Reading the interface of a minibinder for a DUF3870 protein

The target is a DUF3870 domain-containing protein from Bacillales: MEELNTVLVTGYSKAPQGTSMYEVYKHAGIVLEVDLISHKIVGVEFTFVAALTKNFFERLLIGYQLDHGLEPLIQRIQSHYFAPSQQAIIVALQSAVQRYWDLLEKQK

The starting binder is an 82-residue helical miniprotein: SVDLEEGVEMLKRAVEIYYKYRGRMSAETRKKLFRTFFLGVMFKDAYKEYEENGTEEDLRELEEVWREFKRVYREFIRMVEN

In silico complex, binder last:
């Protein structure tokens, strides 16, 4: 258990007005746990309170290798998640992934 | 008032707790932890923004997120420490 081969990174964007995220938070937030060796997403958390939504995104995101670029992942979200928060979640995801790469750059 | 060093230490403690107890947290505790972590990162970002631009709106946002971060962190620590 001494091997900490993952990091937690956070991304967020402004939540769309009229969504439950905006009513609770002004920002749509995502936390990713990413494996440093494989660059795979191994965990996902949201500022959302709905368990079904979290489980759905876990099925879409877990296991994806970030070094393959984000376009396929964005297309999965666009094709399977039809809600007012779609774009906010995409921006939050992009932000978290950029923070991941920035973190790795600093640790060299 | 806003204290960056205190905020950084709070965030580090939340991350340490996550790795110490991952897989052994209740769903409720886990939600509070990630809310704490999210707010801590927002706090650091808001601090940087205010430091760089210095607007009244940046200060107001920074103070708001600092208050919420502290409140949620304290709730989280109480949950973990019994």
């Amino acid at each position: 258990m001494e091997e900490l081969n993952t990091v937690l990174v956070t991304g967020y964007s402004k939540a769309p007005q009229g969504t439950s995220m905006y009513e609770v938070y002004k920002h749509a937030g995502i936390v990713l746990e990413v494996d440093l060796i494989s660059h795979k997403i191994v965990g996902v958390e949201f500022t959302f309170v709905a368990a079904l939504t979290k489980n759905f995104f876990e099925r879409l995101l877990i296991g994806y290798q970030l070094d393959h670029g984000l376009e396929p992942l964005i297309q999965r979200i666009q094709s399977h998640y039809f809600a007012p928060s779609q774009q906010a979640i995409i921006v939050a995801l992009q932000s978290a992934v950029q923070r991941y790469w920035d973190l790795l750059e600093k640790q060299k | 008032s806003v204290d960056l060093e205190e905020g950084v230490e709070m965030l580090k403690r939340a991350v340490e707790i996550y790795y110490k107890y991952r897989g052994r947290m209740s769903a409720e505790t886990r939600k509070k932890l990630f809310r704490t972590f999210f707010l801590g990162v927002m706090f650091k970002d808001a601090y940087k923004e205010y430091e760089e631009n210095g607007t009244e709106e940046d200060l107001r946002e920074l103070e708001e997120v600092w208050r919420e971060f502290k409140r949620v962190y304290r709730e989280f620590i109480r949950m973990v420490e019994n």

The site centers on a sheet of the target that includes L8, T10, Y12, V31, E33 and E45. Nearby lie T47 in a loop, a helix bearing M21, Y22, Y25 and K26, and R99 on another helix. The binder's second helix lies across the sheet, flanked by its first and third. All structures and binding effects here are computed rather than measured. Each variant is built on and compared with the best design so far, called the parent sequence.

Q: Binder R35, in the second helix, hydrogen-bonds to and rests against target Y25, while binder E64, in the third, forms a salt bridge with target K26. Does R35Q+E64W cost us any predicted binding?

A: No, it gains predicted binding and becomes the parent sequence. Q35 only grazes target Y25 and T47, but W64 settles against M21, Y22 and Y25. Covering this greasy, aromatic patch may be worth more than an exposed salt bridge, though neither substitution is tested alone.

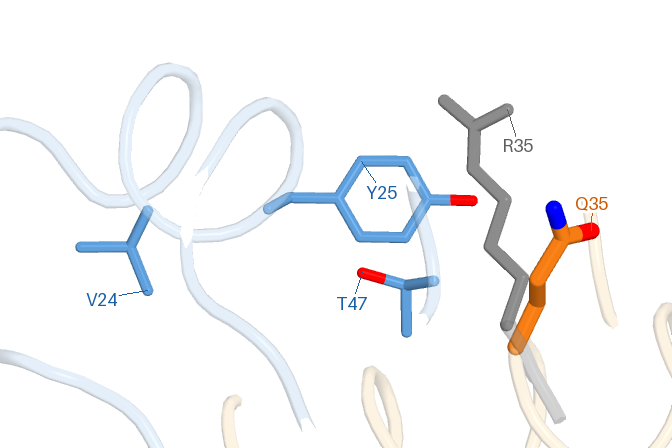
R35Q near target V24, Y25 and T47, with the old side chain gray, the new one orange and target residues blue. Dashes in these pictures mark polar contacts in a single prediction; the text counts only contacts that most of the models share.

Q: In the second helix, binder F38 touches target T10, Y12, Y25, G29, V31 and T47, and binder L39 touches Y25. Is F38Y+L39A a help, a hindrance or neither for predicted binding?

A: A hindrance, so the parent sequence stays. Y38 loses target T10 and V31, A39 makes no lasting contact, and binder W64 leaves M21. An awkwardly placed hydroxyl, thinner cover over Y25, or both could be responsible.

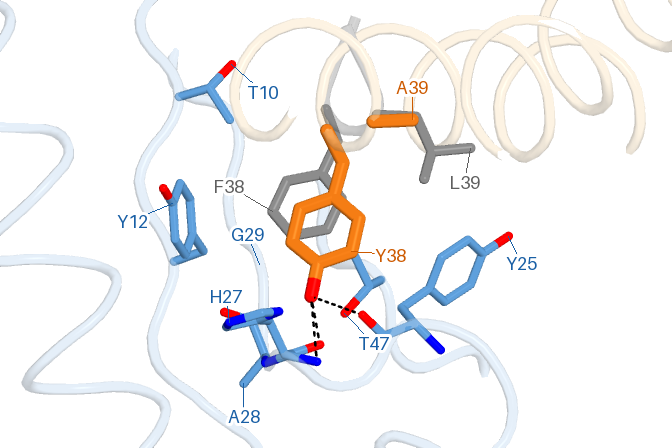
F38Y+L39A beside target T10, Y12, Y25, G29 and T47.

Q: Binder F34, also in the second helix, lies against target L8, V31 and E45. What happens to predicted affinity with F34Y?

A: It falls, and F34 stays. Y34 keeps those neighbors, adds G43 and V44, and hydrogen-bonds to target E33. However, binder R22 loses its salt bridge to E33 and binder Y19 its hydrogen bonds to T6, although Y18 and R22 find new partners. The hydroxyl may disturb a polar network that was already well arranged.

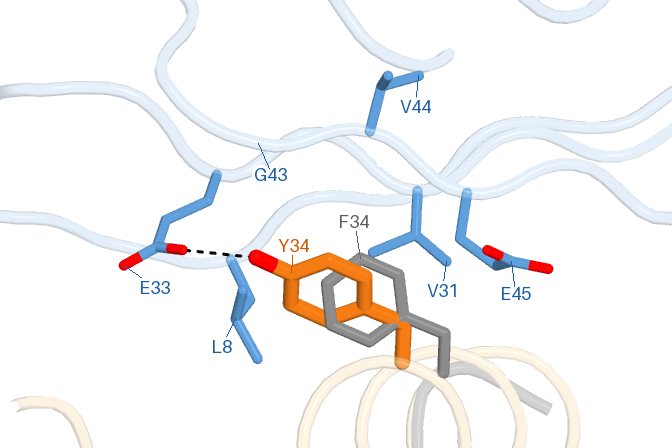
F34Y among target L8, V31, E33 and E45.

Q: Starting again from binder F34 against target L8, V31 and E45, would the F34T variant be expected to outcompete the parent sequence?

A: No, it would plausibly lose, and it is set aside. T34 touches target E45 and F46, the binder shifts its pose, and binder F37 and F38 both come off T10. In this setting, removing the ring seems to unsettle the neighboring packing.

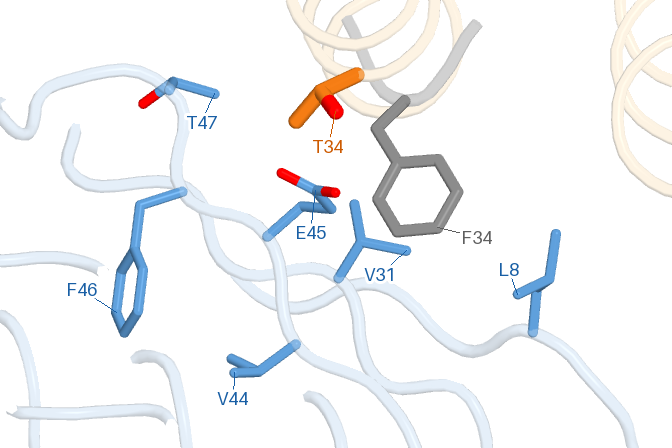
F34T with target L8, V31, E45, F46 and T47.

Q: Binder Y18, in the first helix, leans on target L8 and E33 and hydrogen-bonds to E33. Is the Y18D variant predicted to be a poorer binder?

A: Yes, far poorer, so Y18 stays. The variant cannot be placed reliably on the target, leaving its contacts unknown. Aspartate presumably fails to cover L8 and brings a negative charge toward E33.

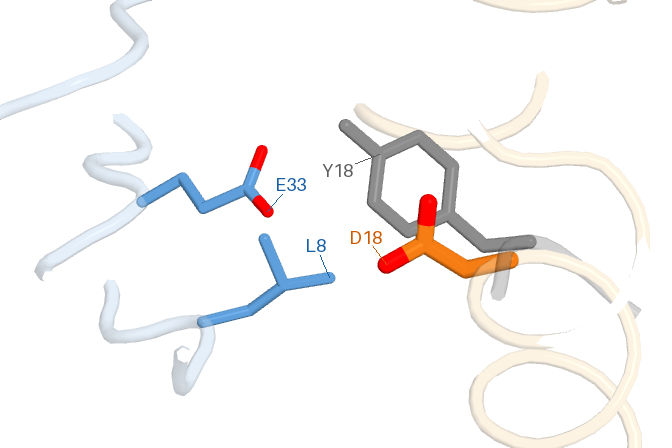
Y18D laid onto the earlier design's pose, near target L8 and E33.

Q: Binder F38 spans target T10, Y12, Y25, G29, V31 and T47, and one turn along, binder V41 touches T10. What is the computed verdict on F38V+V41Q?

A: Favorable: predicted binding is stronger, and this becomes the parent sequence. V38 keeps all those partners except V31, while Q41 reaches target Y12 and R99 as well as T10. Binder F34 comes off L8, and F37 off V9 and T10. A compact nonpolar residue and a longer polar one may fit the sheet better together, but the credit cannot be divided.

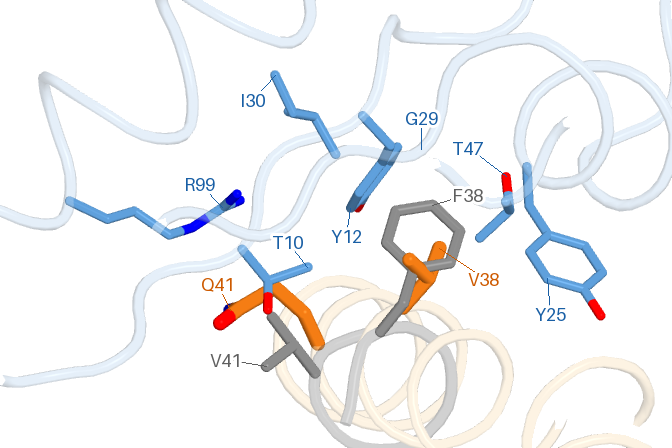
F38V+V41Q with target T10, Y12, Y25, G29, T47 and R99.

Q: Binder Q41 now touches target T10, Y12 and R99. Is there a predicted cost to Q41D?

A: Yes, a large loss of predicted binding, so Q41 stays. D41 gains a hydrogen bond to target T10 and a salt bridge to R99, but loses Y12, and binder V38 leaves T10. Stripping water from a short, charged side chain may cost more than its new bonds repay.

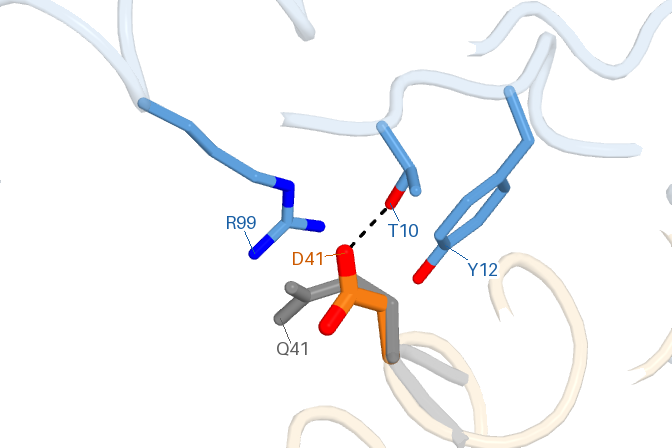
Q41D beside target T10, Y12 and R99.

Q: Binder F37, in the second helix, covers target L8 and V31. In the predictions, does F37T help, hinder or do neither?

A: It hinders and is not kept. T37 only brushes target T10 and V31, while binder V38 loses Y25 and Q41 loses T10 and Y12. The large ring probably both covers the nonpolar patch and steadies its helix on the sheet.

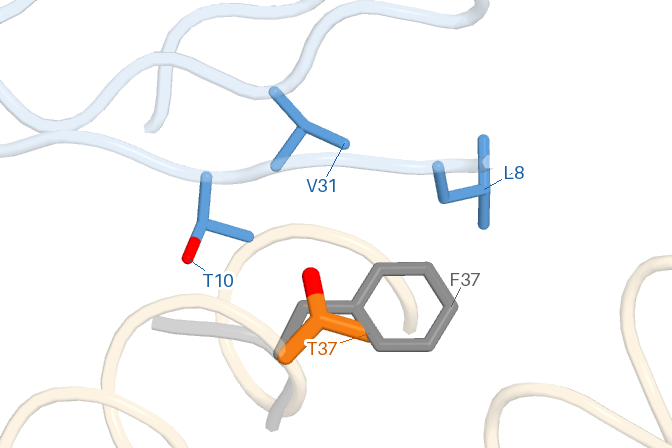
F37T near target L8, T10 and V31.

Q: Binder V38 contacts target T10, Y12, Y25, G29 and T47, and binder M42, a turn away, contacts Y12, M21 and Y25. How does predicted affinity respond to V38Q+M42I?

A: It falls sharply, and the parent sequence stands. Q38 retains only target T47, now with a hydrogen bond, and I42 touches Y12 and V24. Binder Q35, E61 and W64 also lose contacts with the target helix. A polar amide may suit this hollow poorly, and branched isoleucine may lack methionine's reach; either could contribute.

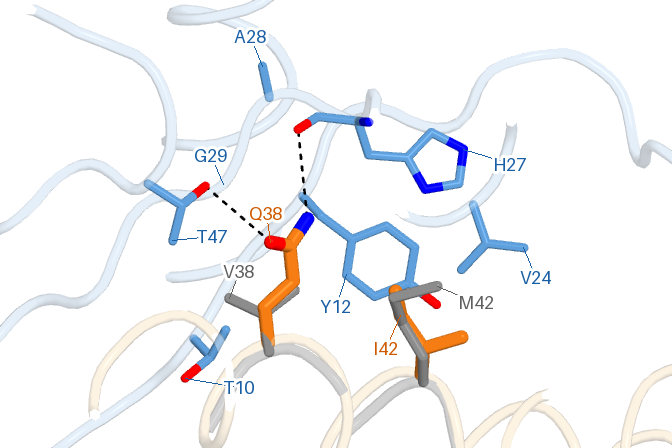
V38Q+M42I with target T10, Y12, V24, G29 and T47.

Q: Binder D45, in the second helix, rests on and hydrogen-bonds to target Y12 and forms a salt bridge with R99. Binder E61, in the third, touches M21. Would D45E+E61D be expected to beat the parent sequence?

A: No, it would plausibly lose by a wide margin, so it is dropped. Both new residues keep the same interactions, and the contacts do not explain the result. Preserving charge is no guarantee of preserving predicted binding.

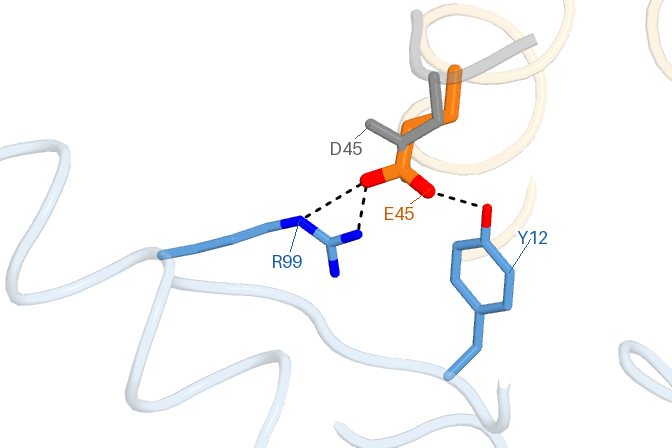
D45E beside target Y12 and R99.

Q: In the current parent sequence, binder F34 touches target V31 and E45. Is the F34T variant of this design predicted to bind more poorly?

A: No, it is predicted to bind better, and it becomes the parent sequence. T34 sits against target E45, F46 and T47. The same substitution was unfavorable before F38V+V41Q. With those in place, F34 had already left L8, so its ring may have had less to offer. A substitution's value depends on its neighbors.

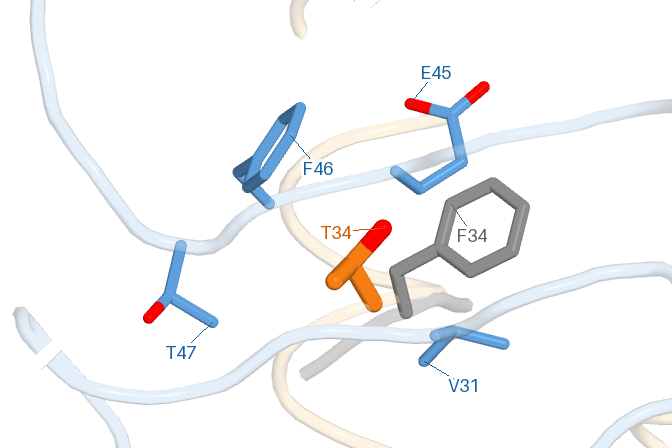
F34T with target V31, E45, F46 and T47.

Q: Binder V38 now touches target T10, Y12, Y25 and G29. What is the predicted verdict on V38K?

A: Unfavorable: weaker predicted binding, so V38 stays. K38 touches target Y12, G29 and T47 and hydrogen-bonds to the backbone of V24 and H27. It gives up T10 and Y25, while binder Q35 and M42 also lose Y25. The new bonds probably cannot offset the lost packing and a partly buried charge.

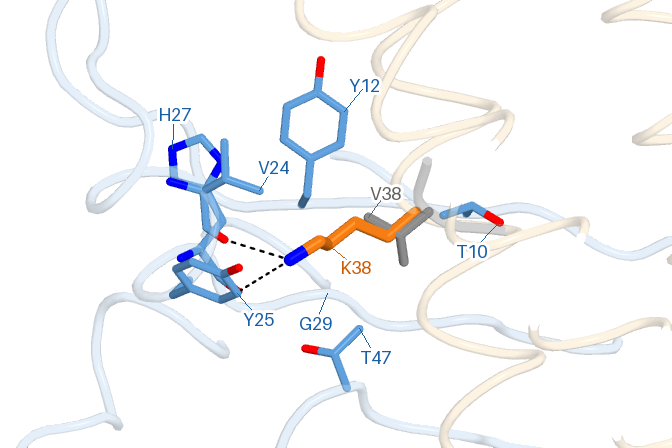
V38K among target T10, Y12, V24, Y25, H27 and G29.

Q: With binder V38 on target T10, Y12, Y25 and G29, and binder Q41 on T10, Y12 and R99, does V38N+Q41Y cost any predicted binding?

A: Yes, a great deal, and it is not carried forward. N38 touches only target G29 and T47, and Y41 touches T10 and R99, so both abandon Y12. Binder M42 trades M21 and V24 for H27. This fits a preference for nonpolar character at position 38, though tyrosine's bulk at 41 may share the blame.

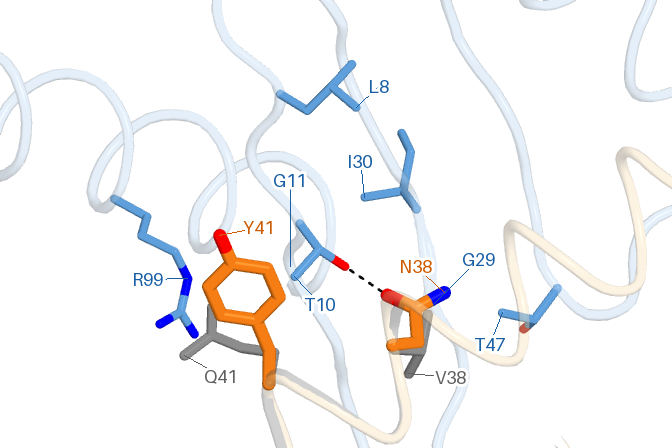
V38N+Q41Y near target T10, G29, T47 and R99.

Q: Binder V65, in the third helix, touches target M21. Is V65I a help, a hindrance or neither for modelled binding?

A: Neither, really, so V65 stays. I65 also touches M21, and its extra carbon apparently finds little more to cover.

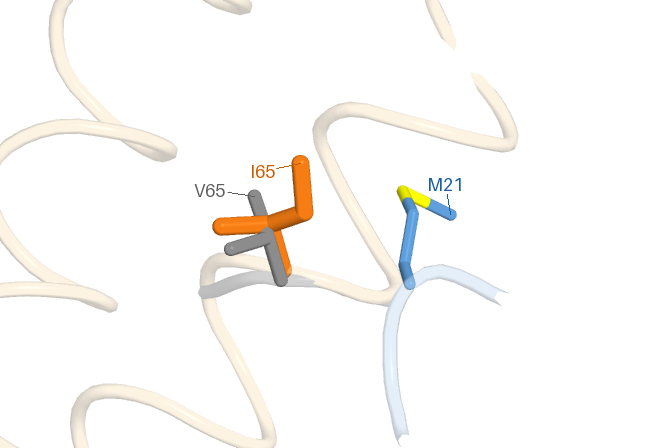
V65I beside target M21.

Q: Binder R22, in the loop after the first helix, forms a salt bridge with target E33. What does R22K do to predicted affinity?

A: It holds about steady, and R22 is retained. K22 makes the same salt bridge, suggesting that either positive side chain can serve.

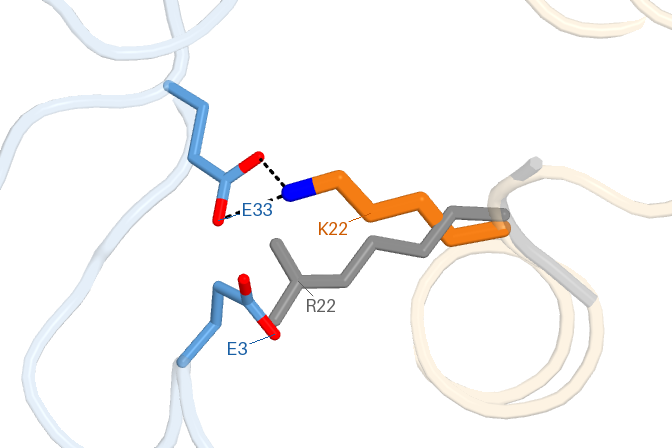
R22K near target E3 and E33.

Q: Binder G23, in that loop, has no lasting target contact, and binder V65 touches target M21. Would G23A+V65I be expected to outcompete the parent sequence?

A: Plausibly not; they look evenly matched, and the parent sequence stays. A23 also makes no lasting contact and I65 remains on M21, so the interface seems little altered.

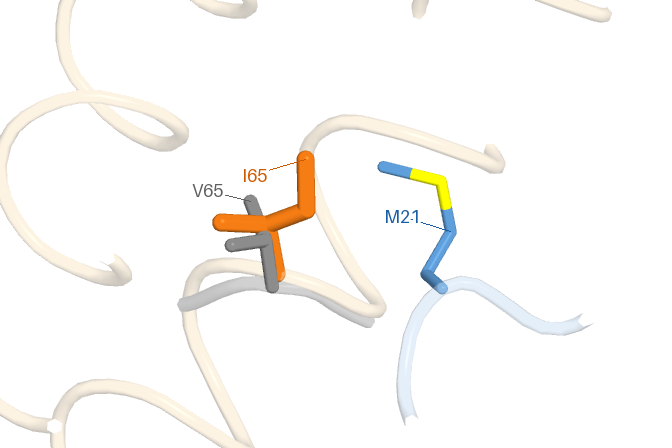
V65I with target M21.

The best design overall carries F34T+R35Q+F38V+V41Q+E64W. It is predicted to bind far better than the starting binder, and its interface is modelled with confidence.

Its sequence is: SVDLEEGVEMLKRAVEIYYKYRGRMSAETRKKLTQTFVLGQMFKDAYKEYEENGTEEDLRELEWVWREFKRVYREFIRMVEN

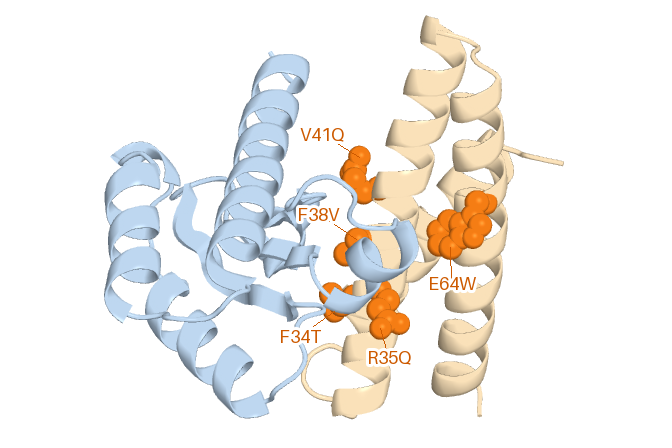
The final complex, with the target pale blue, the binder pale orange and side chains that differ from the start as orange spheres.

What does this target want? On its sheet, the predictions favor aromatic cover for L8 and V31: binder Y18 lies on L8 and hydrogen-bonds to E33, while F37 spans both. Binder Y19 adds hydrogen bonds to target T6, either arginine or lysine at binder position 22 pairs with E33, and R30 pairs with E45.

At the center, the predictions favor compact, nonpolar V38 together with neutral Q41 over target T10 and Y12, and small T34 only once that pair is present. The favored design also keeps M42 between target Y12 and the nearby helix, and D45 linking Y12 and R99. Against that helix, it places W64 on M21 and Y22, valine at 65 (isoleucine does about as well), and Q35 and L39 on Y25.

The predictions disfavor aspartate at binder positions 18 and 41, threonine at 37, tyrosine at 34 in the setting tried, and the D45E+E61D pair. Every variant with a polar or charged residue at 38 also fares worse, though only lysine is tested alone. Several losing variants gain a hydrogen bond or salt bridge, so be wary of giving up packing to obtain one.